# Tuning an antibody Fv against a YCII-related protein

The target is a YCII-related domain-containing protein from Pseudomonadota, and the sequence used may be just one domain of it. Its site combines two helical stretches, both carrying charged side chains, with a strand and nearby loops.

Target sequence: MDINDNARGLLAKMLQKALYVALRTPNDLSRFGELLEAHLQWAIAAEQRGELFASGPFVEEGGAPGALGGMSIVRASSMEEAQQILARDPFIREGVYLPSIRKWLLMEGGVTVTLRFSDQSYLLR

Starting Fv: VH: QVQLVQSGAEVKKPGASVKVSCKASGYNITKNGINWMRQAPGQGLEWMGWIVGFFRERKYADKFQGRVTFTLDTSISTAYMELSRLRSDDTAVYYCARTKGAYSGFAYWGQGTLVTVSS VL: DVVMTQSPLSLPVTLGQPASISCRSSQSVQSQVGANFLHWYLQKPGQSPQLLIYKASNRASGVPDRFSGSGSGTDFTLKISRVEAEDVGVYYCMQNFKQPSTFGQGTKLEIK

Predicted structure:
């Protein structure tokens, strides 16, 4: 790709963190209720192991969360590792959703955290 | 122990409707979907679709869209399949089935309900 | 629709001998994480189908270890190492990777 020097300079300053984005496409939702708790346990454990950067269901107006799928973003050093992490998700393992996985470079964006001492709380923006 | 018990055999005329029941015991019918299959005499198995109480969702195979309706009565743990505008080629044994735990295949099957469509 | 093709459709076998049934799908039934959504059922005479193998190679609870499944993608095999009289019936493969879920035509296993 032929890009000018100013654009190249801006890109060089950016984060460029490699992550893996899995889109979950609905397949056999008849098993969703049976497997929901196991999926949440997997997600919490993966988060605690540092494998899960962010995750959640898609939500449409008038629809239940997850009826149209969802997204998980995992920390992995390779596509193969990302596939192994996601293969242990009960929703993917049992075919409630089918995954589509792509490598993604996190370049720009931000998170603001407000910590409050008076009630030991935080806010994300 | 999980069991699926279906209603008895039925004889219908072309153009009529039939409603087959599938009573579930030993598990929570609202959390797990019920799949419906049929098998014409001497033929193989054909998937018709599923219903699940969670999300209140239904899926119908395209072949049956517009003629089949799945419903649940959670108060008596019973799923229903109603097939309308019956034709002679709807003569079949109708089965309800569901998965078990981590299995993706149908581990539990009802005993089957013979529906005969004849003039 | 994903078409499931079994062979052979008729399988006469001598007691104690091995048997093998092939199932091919018109499209891959394997997810991007490697799971194969291919299952095997036995329907004994006068009975409802029973699950033998799920996800290509896993035996269901209570299924004897003489039954095994293998394969991936589009090509799958069910093997019986030593056929017993109770194994008589019709064997079906089934995929639920893509809707509609579809079954093979069936393989009728009979004792010679």
């Amino acid at each position: 790709m032929d890009i000018n020097d100013n654009a190249r300079g801006l890109l060089a300053k950016m984060l460029q963190k490699a992550l893996y984005v899995a889109l979950r496409t609905p397949n056999d939702l008849s098993r969703f209720g049976e497997l929901l708790e196991a999926h949440l346990q997997w997600a919490i454990a993966a988060e605690q192991r540092g494998e899960l950067f962010a995750s959640g269901p898609f939500v449409e107006e008038g629809g239940a969360p997850g009826a149209l799928g969802g997204m998980s973003i995992v920390r992995a050093s390779s596509m193969e590792e990302a596939q192994q992490i996601l293969a242990r998700d009960p929703f993917i393992r049992e075919g409630v959703y089918l995954p589509s996985i792509r490598k993604w470079l996190l370049m720009e964006g931000g998170v603001t955290v407000t910590l409050r001492f008076s009630d030991q709380s935080y806010l994300l923006r | 122990q999980v069991q699926l018990v279906q209603s008895g055999a039925e004889v219908k005329k072309p153009g009529a409707s039939v409603k087959v029941s599938c009573k579930a015991s030993g598990y929570n019918i609202t959390k797990n979907g019920i799949n419906w299959m049929r098998q014409a005499p001497g033929q193989g198995l054909e998937w018709m679709g599923w219903i699940v109480g969670f999300f209140r969702e239904r899926k119908y195979a395209d072949k049956f869209q517009g003629r089949v309706t799945f419903t649940l009565d959670t108060s008596i743990s019973t799923a229903y399949m109603e097939l309308s505008r019956l034709r002679s080629d709807d003569t079949a044994v109708y089965y309800c089935a569901r998965t078990k735990g981590a299995y993706s295949g149908f581990a539990y099957w009802g005993q089957g309900t013979l529906v005969t469509v004849s003039s | 629709d994903v078409v499931m093709t079994q062979s052979p459709l008729s399988l006469p076998v001598t007691l104690g001998q091995p048997a093998s049934i092939s199932c091919r799908s018109s499209q891959s039934v394997q997810s991007q994480v490697g799971a194969n959504f291919l299952h095997w059922y036995l329907q004994k005479p006068g009975q409802s189908p029973q699950l033998l193998i799920y996800k290509a190679s896993n035996r269901a609870s209570g299924v004897p270890d003489r039954f095994s499944g293998s394969g991936s993608g589009t090509d799958f095999t069910l093997k019986i190492s030593r056929v017993e009289a109770e194994d008589v019936g019709v064997y079906y493969c089934m995929q639920n990777f893509k809707q509609p879920s579809t079954f093979g035509q069936g393989t009728k296993l009979e004792i010679k």

Binder residues are labelled heavy or light and numbered sequentially along each chain, not by an antibody scheme. All structures and binding outcomes here were computed, and none was tested experimentally.

In the starting model, the heavy chain gathered around target Leu29 to Glu34, while the light chain mainly covered residues between target Gln83 and Ile101. Each variant was compared with the parent sequence, meaning the best design up to that point.

## 1. Heavy Val52→Asn and Tyr103→Arg

Predicted affinity decreased with heavy Val52→Asn in CDR-H2 and heavy Tyr103→Arg in CDR-H3. The valine had rested against target Ser30, and the tyrosine had made a backbone hydrogen bond to target Arg31. The variant could not be placed reliably. Lost nonpolar contact or a new positive charge near target Arg31 could have been responsible.

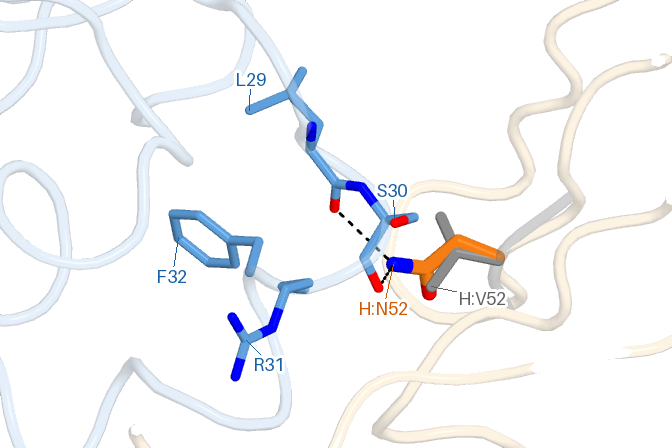
Heavy Val52→Asn near target Leu29, Ser30 and Arg31, with the old side chain gray, the new one orange and target residues blue. Throughout, dashed lines are the polar contacts of just the one model drawn; only those that persist from model to model count as bonds in the text.

## 2. Light Lys98→Gln

Light Lys98→Gln in CDR-L3 was predicted to be harmful. The lysine had only grazed target Asn27, yet the model found no convincing binding arrangement without it. So slight a contact does not explain the result.

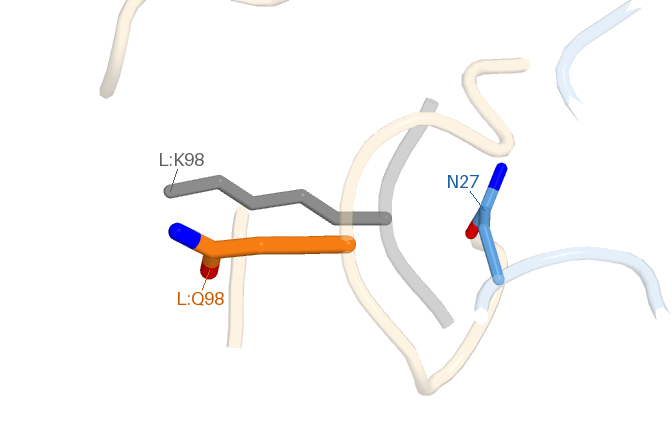
Light Lys98→Gln beside target Asn27.

## 3. Heavy Thr99→Glu

Heavy Thr99→Glu in CDR-H3 made the Fv less likely to bind, by the model. The threonine had lain against target Arg31 and hydrogen-bonded to it. Glutamate looks like a natural partner for arginine, but no dependable complex emerged, perhaps because the longer side chain did not fit.

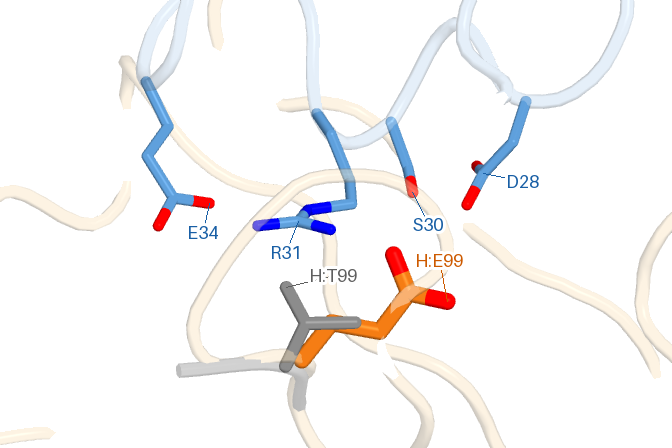
Heavy Thr99→Glu, laid onto the parent's pose, near target Arg31 and Glu34.

## 4. Heavy Tyr103→Asp and Ser104→Arg

Combining heavy Tyr103→Asp and Ser104→Arg in CDR-H3 lowered predicted affinity. In the parent, the tyrosine made its backbone hydrogen bond to target Arg31 and the serine hydrogen-bonded to target Glu94. Both new charges complemented those partners on paper, but the variant's placement was uncertain. Opposite charges presumably help only when the geometry lets them meet.

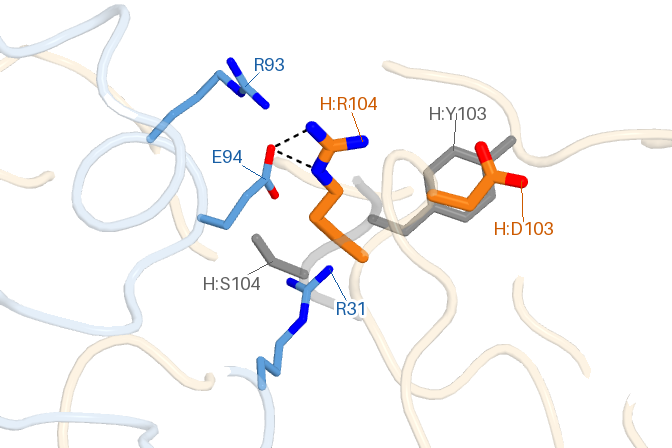
Heavy Tyr103→Asp and Ser104→Arg with target Arg31, Arg93 and Glu94.

## 5. Heavy Asn35→Leu and light Phe97→Arg

Heavy Asn35→Leu in CDR-H1 together with light Phe97→Arg in CDR-L3 was predicted to be harmful. The asparagine had merely brushed target Ser30, whereas the phenylalanine had sat against target Leu98 on the strand. Losing that hydrophobic pairing is a plausible cause, though the swaps were not separated and the variant gave no trustworthy structure of the complex.

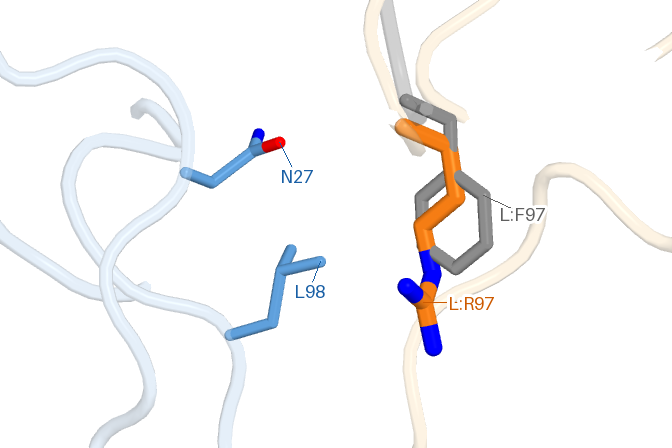
Light Phe97→Arg near target Asn27 and Leu98.

## 6. Light Gln32→Glu

Predicted affinity increased with light Gln32→Glu in CDR-L1. Glutamate kept the glutamine's backbone hydrogen bond to target Gln83 and its hydrogen bond to the backbone of target Ile101, and added contact with target Pro99 and Ser100. Its near-identical shape, with a stronger hydrogen-bond acceptor, may have seated it better along the strand. This variant became the parent sequence.

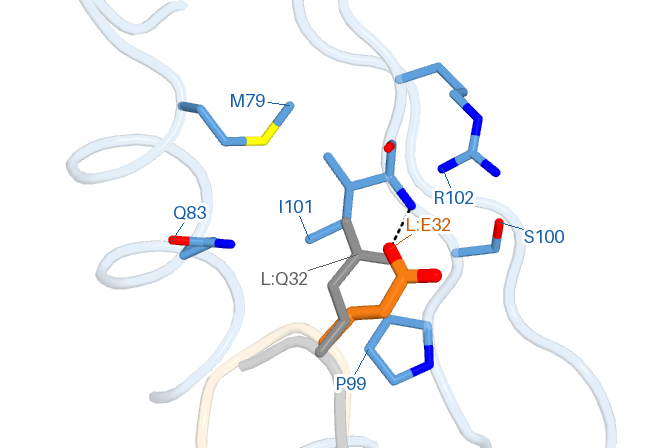
Light Gln32→Glu with target Gln83, Pro99, Ser100 and Ile101.

## 7. Heavy Tyr103→Gln and Ser104→Tyr

With heavy Tyr103→Gln and Ser104→Tyr, the model judged binding less likely. The parent's hydrogen bonds to target Arg31 and Glu94 were again at stake, and no clear binding mode was found. Both bulky replacements for heavy Ser104 had now fared worse, suggesting limited room, although each came with a swap of heavy Tyr103.

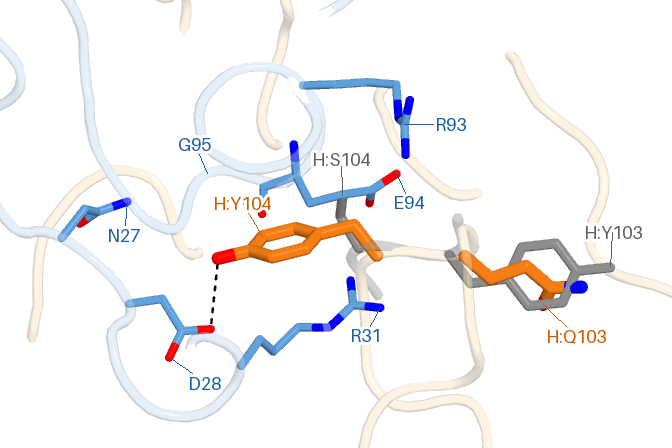
Heavy Tyr103→Gln and Ser104→Tyr near target Arg31, Arg93 and Glu94.

## 8. Heavy Asn32→Asp

Heavy Asn32→Asp in CDR-H1 sharply decreased predicted affinity. In the parent, the asparagine touched target Glu34 and hydrogen-bonded to it. The variant had no reliable placement, but aspartate lacks the amide donor and would probably hold a negative charge close to the target's carboxylate.

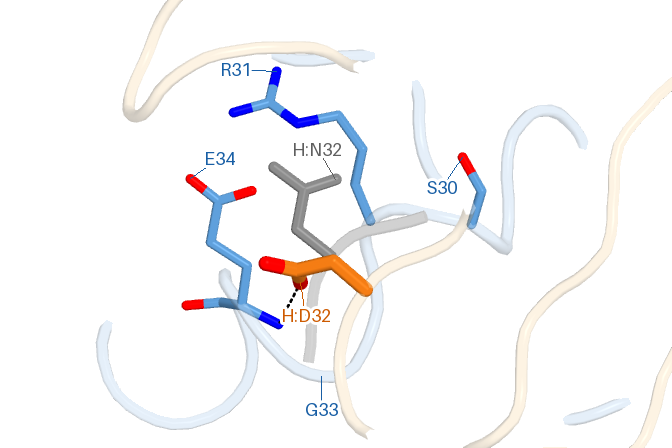
Heavy Asn32→Asp beside target Gly33 and Glu34.

## 9. Heavy Asn32→Glu

Heavy Asn32→Glu was predicted to be harmless, but no better. Glutamate lost the hydrogen bond yet stayed against target Glu34 despite their like charges. Charge alone therefore cannot explain the aspartate result, and the longer, more flexible side chain may have eased the repulsion. The parent sequence kept asparagine.

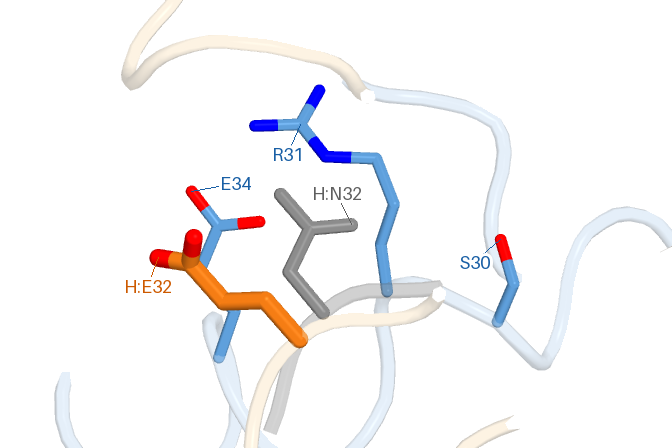
Heavy Asn32→Glu with target Ser30, Arg31 and Glu34.

## 10. Light Ala35→Tyr

Light Ala35→Tyr in CDR-L1 greatly increased predicted affinity. Alanine had made no consistent contact. Tyrosine reached the target helix, lying against Ala87 and Arg93 and hydrogen-bonding to the Ala87 backbone, so its ring and hydroxyl apparently put unused surface to work. Elsewhere, heavy Lys31 regained contact with target Gly33, and light Val33 lost contact with target Leu86. The swap was carried forward.

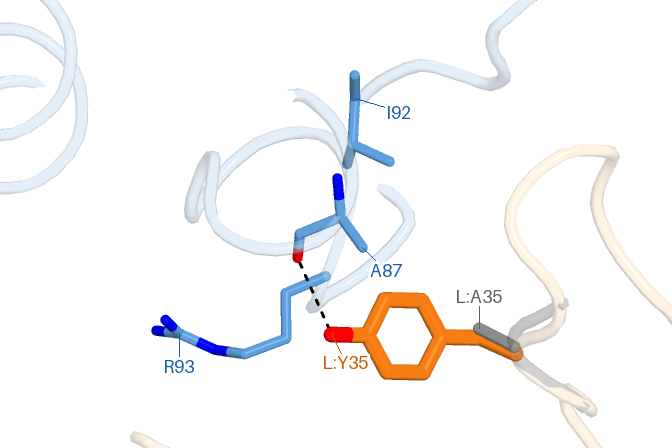
Light Ala35→Tyr near target Ala87, Ile92 and Arg93.

## 11. Heavy Phe54→Ile and Tyr103→Met

Predicted affinity was essentially unchanged by heavy Phe54→Ile in CDR-H2 plus heavy Tyr103→Met. Isoleucine kept the phenylalanine's contact with target Gly33 but not with Phe32. Methionine only skimmed target Arg31, without the backbone hydrogen bond. Neither aromatic ring seemed indispensable, but the parent sequence stayed as it was.

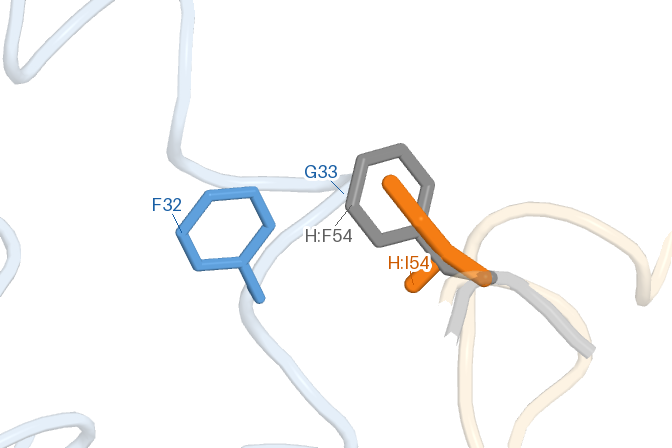
Heavy Phe54→Ile beside target Phe32 and Gly33.

## 12. Heavy Glu57→Leu and Thr99→Ser

Heavy Glu57→Leu in CDR-H2 with heavy Thr99→Ser was predicted to be helpful. The glutamate had lacked a lasting target contact, while leucine found a hydrophobic partner in target Leu29. Serine preserved both the threonine's hydrogen bond and its close contact with target Arg31. The new nonpolar contact is an appealing explanation, but neither swap was tested alone. Both entered the parent sequence.

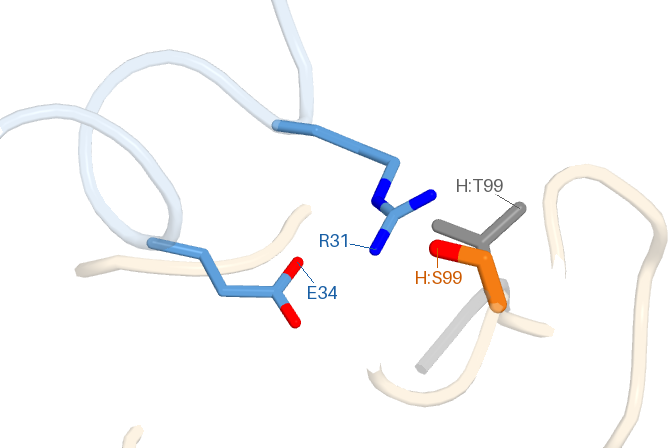
Heavy Thr99→Ser with target Arg31 and Glu34.

## 13. Heavy Asn35→Phe and Ser99→Glu

The variant carrying heavy Asn35→Phe and Ser99→Glu was much less likely to bind, by the model. The asparagine had been at the fringe of target Ser30, and the serine had hydrogen-bonded to target Arg31. No credible complex was found. Two larger side chains may have crowded this helix, consistent with the earlier result for glutamate alone at heavy position 99.

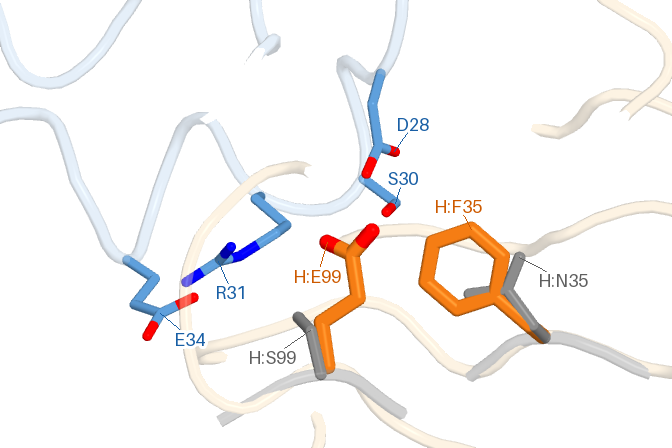
Heavy Asn35→Phe and Ser99→Glu, laid onto the parent's pose, near target Ser30, Arg31 and Glu34.

## 14. Heavy Lys31→Leu and light Glu32→Thr

Predicted affinity fell steeply with heavy Lys31→Leu in CDR-H1 and light Glu32→Thr. The lysine had touched target Gly33 and shared a backbone-to-backbone hydrogen bond with target Glu34, while the glutamate had engaged target Gln83, Ser100 and Ile101. Threonine may be too short to reach the strand's backbone, but the variant's position was unresolved and either swap could have been responsible.

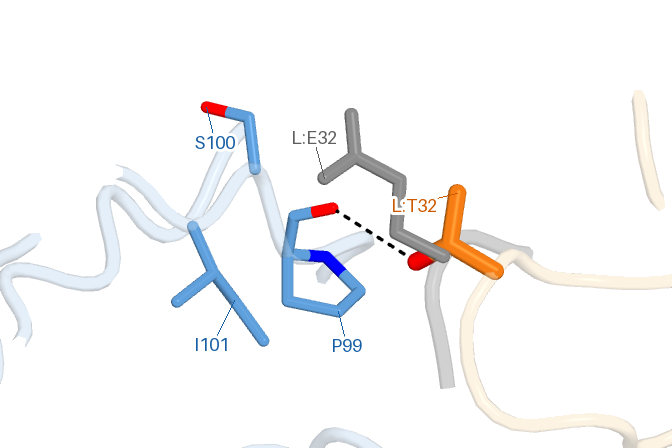
Light Glu32→Thr beside target Pro99, Ser100 and Ile101.

## 15. Heavy Ser99→Asn

Heavy Ser99→Asn was predicted to be very harmful. Asparagine still touched target Arg31 but lost the hydrogen bond. Heavy Lys31 also lost its backbone bond to target Glu34, and heavy Phe54 and Leu57 came away from target Gly33 and Leu29, respectively. New contacts, from heavy Phe55 to target Leu29 and Ala67 and from light Phe37 to target Arg93, did not compensate. The larger amide appears to have shifted the wider interface.

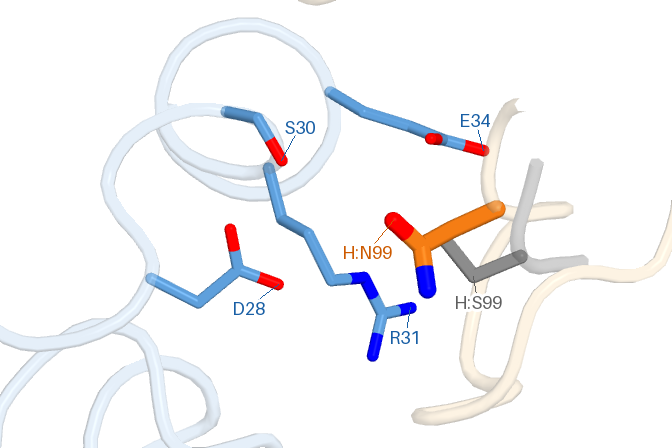
Heavy Ser99→Asn near target Ser30, Arg31 and Glu34.

## What this target wants from a binder

The best design was variant 12, carrying light Gln32→Glu, light Ala35→Tyr, heavy Glu57→Leu and heavy Thr99→Ser. Its predicted binding was far better than the starting Fv's, although confidence in the modelled interface was only moderate.

Final Fv: VH: QVQLVQSGAEVKKPGASVKVSCKASGYNITKNGINWMRQAPGQGLEWMGWIVGFFRLRKYADKFQGRVTFTLDTSISTAYMELSRLRSDDTAVYYCARSKGAYSGFAYWGQGTLVTVSS VL: DVVMTQSPLSLPVTLGQPASISCRSSQSVQSEVGYNFLHWYLQKPGQSPQLLIYKASNRASGVPDRFSGSGSGTDFTLKISRVEAEDVGVYYCMQNFKQPSTFGQGTKLEIK

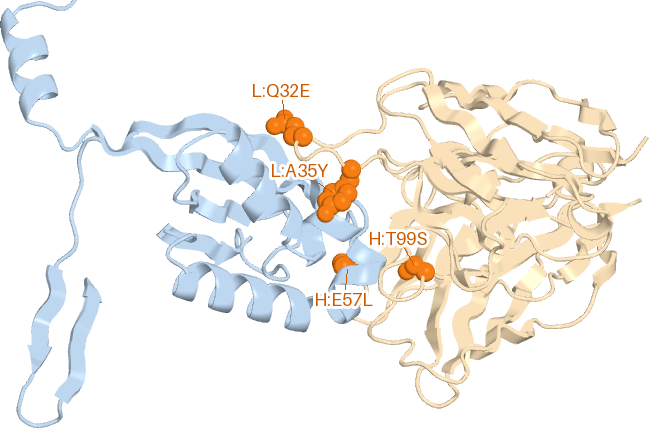
The final complex, with the target pale blue, the binder pale orange and side chains that differ from the start as orange spheres.

On the light chain, the predictions favored tyrosine at position 35, against target Ala87 and Arg93, and glutamate at position 32, along the strand. Each helped as a single swap, and each hydrogen-bonded to the target's backbone. They also favored keeping light Lys98 and, less certainly, light Phe97 against target Leu98.

On the heavy chain, they favored a small hydroxyl side chain at position 99 facing target Arg31, and asparagine at position 32 beside target Glu34, with glutamate tolerated. Paired swaps gave weaker support for leucine at heavy position 57 against target Leu29, and for retaining heavy Lys31, Asn35, Val52 and Ser104.

The predictions argued against glutamate or asparagine at heavy position 99 and aspartate at heavy position 32. They also discouraged adding charges to CDR-H3 simply because an opposite charge lies nearby, since every variant that introduced one there fared worse.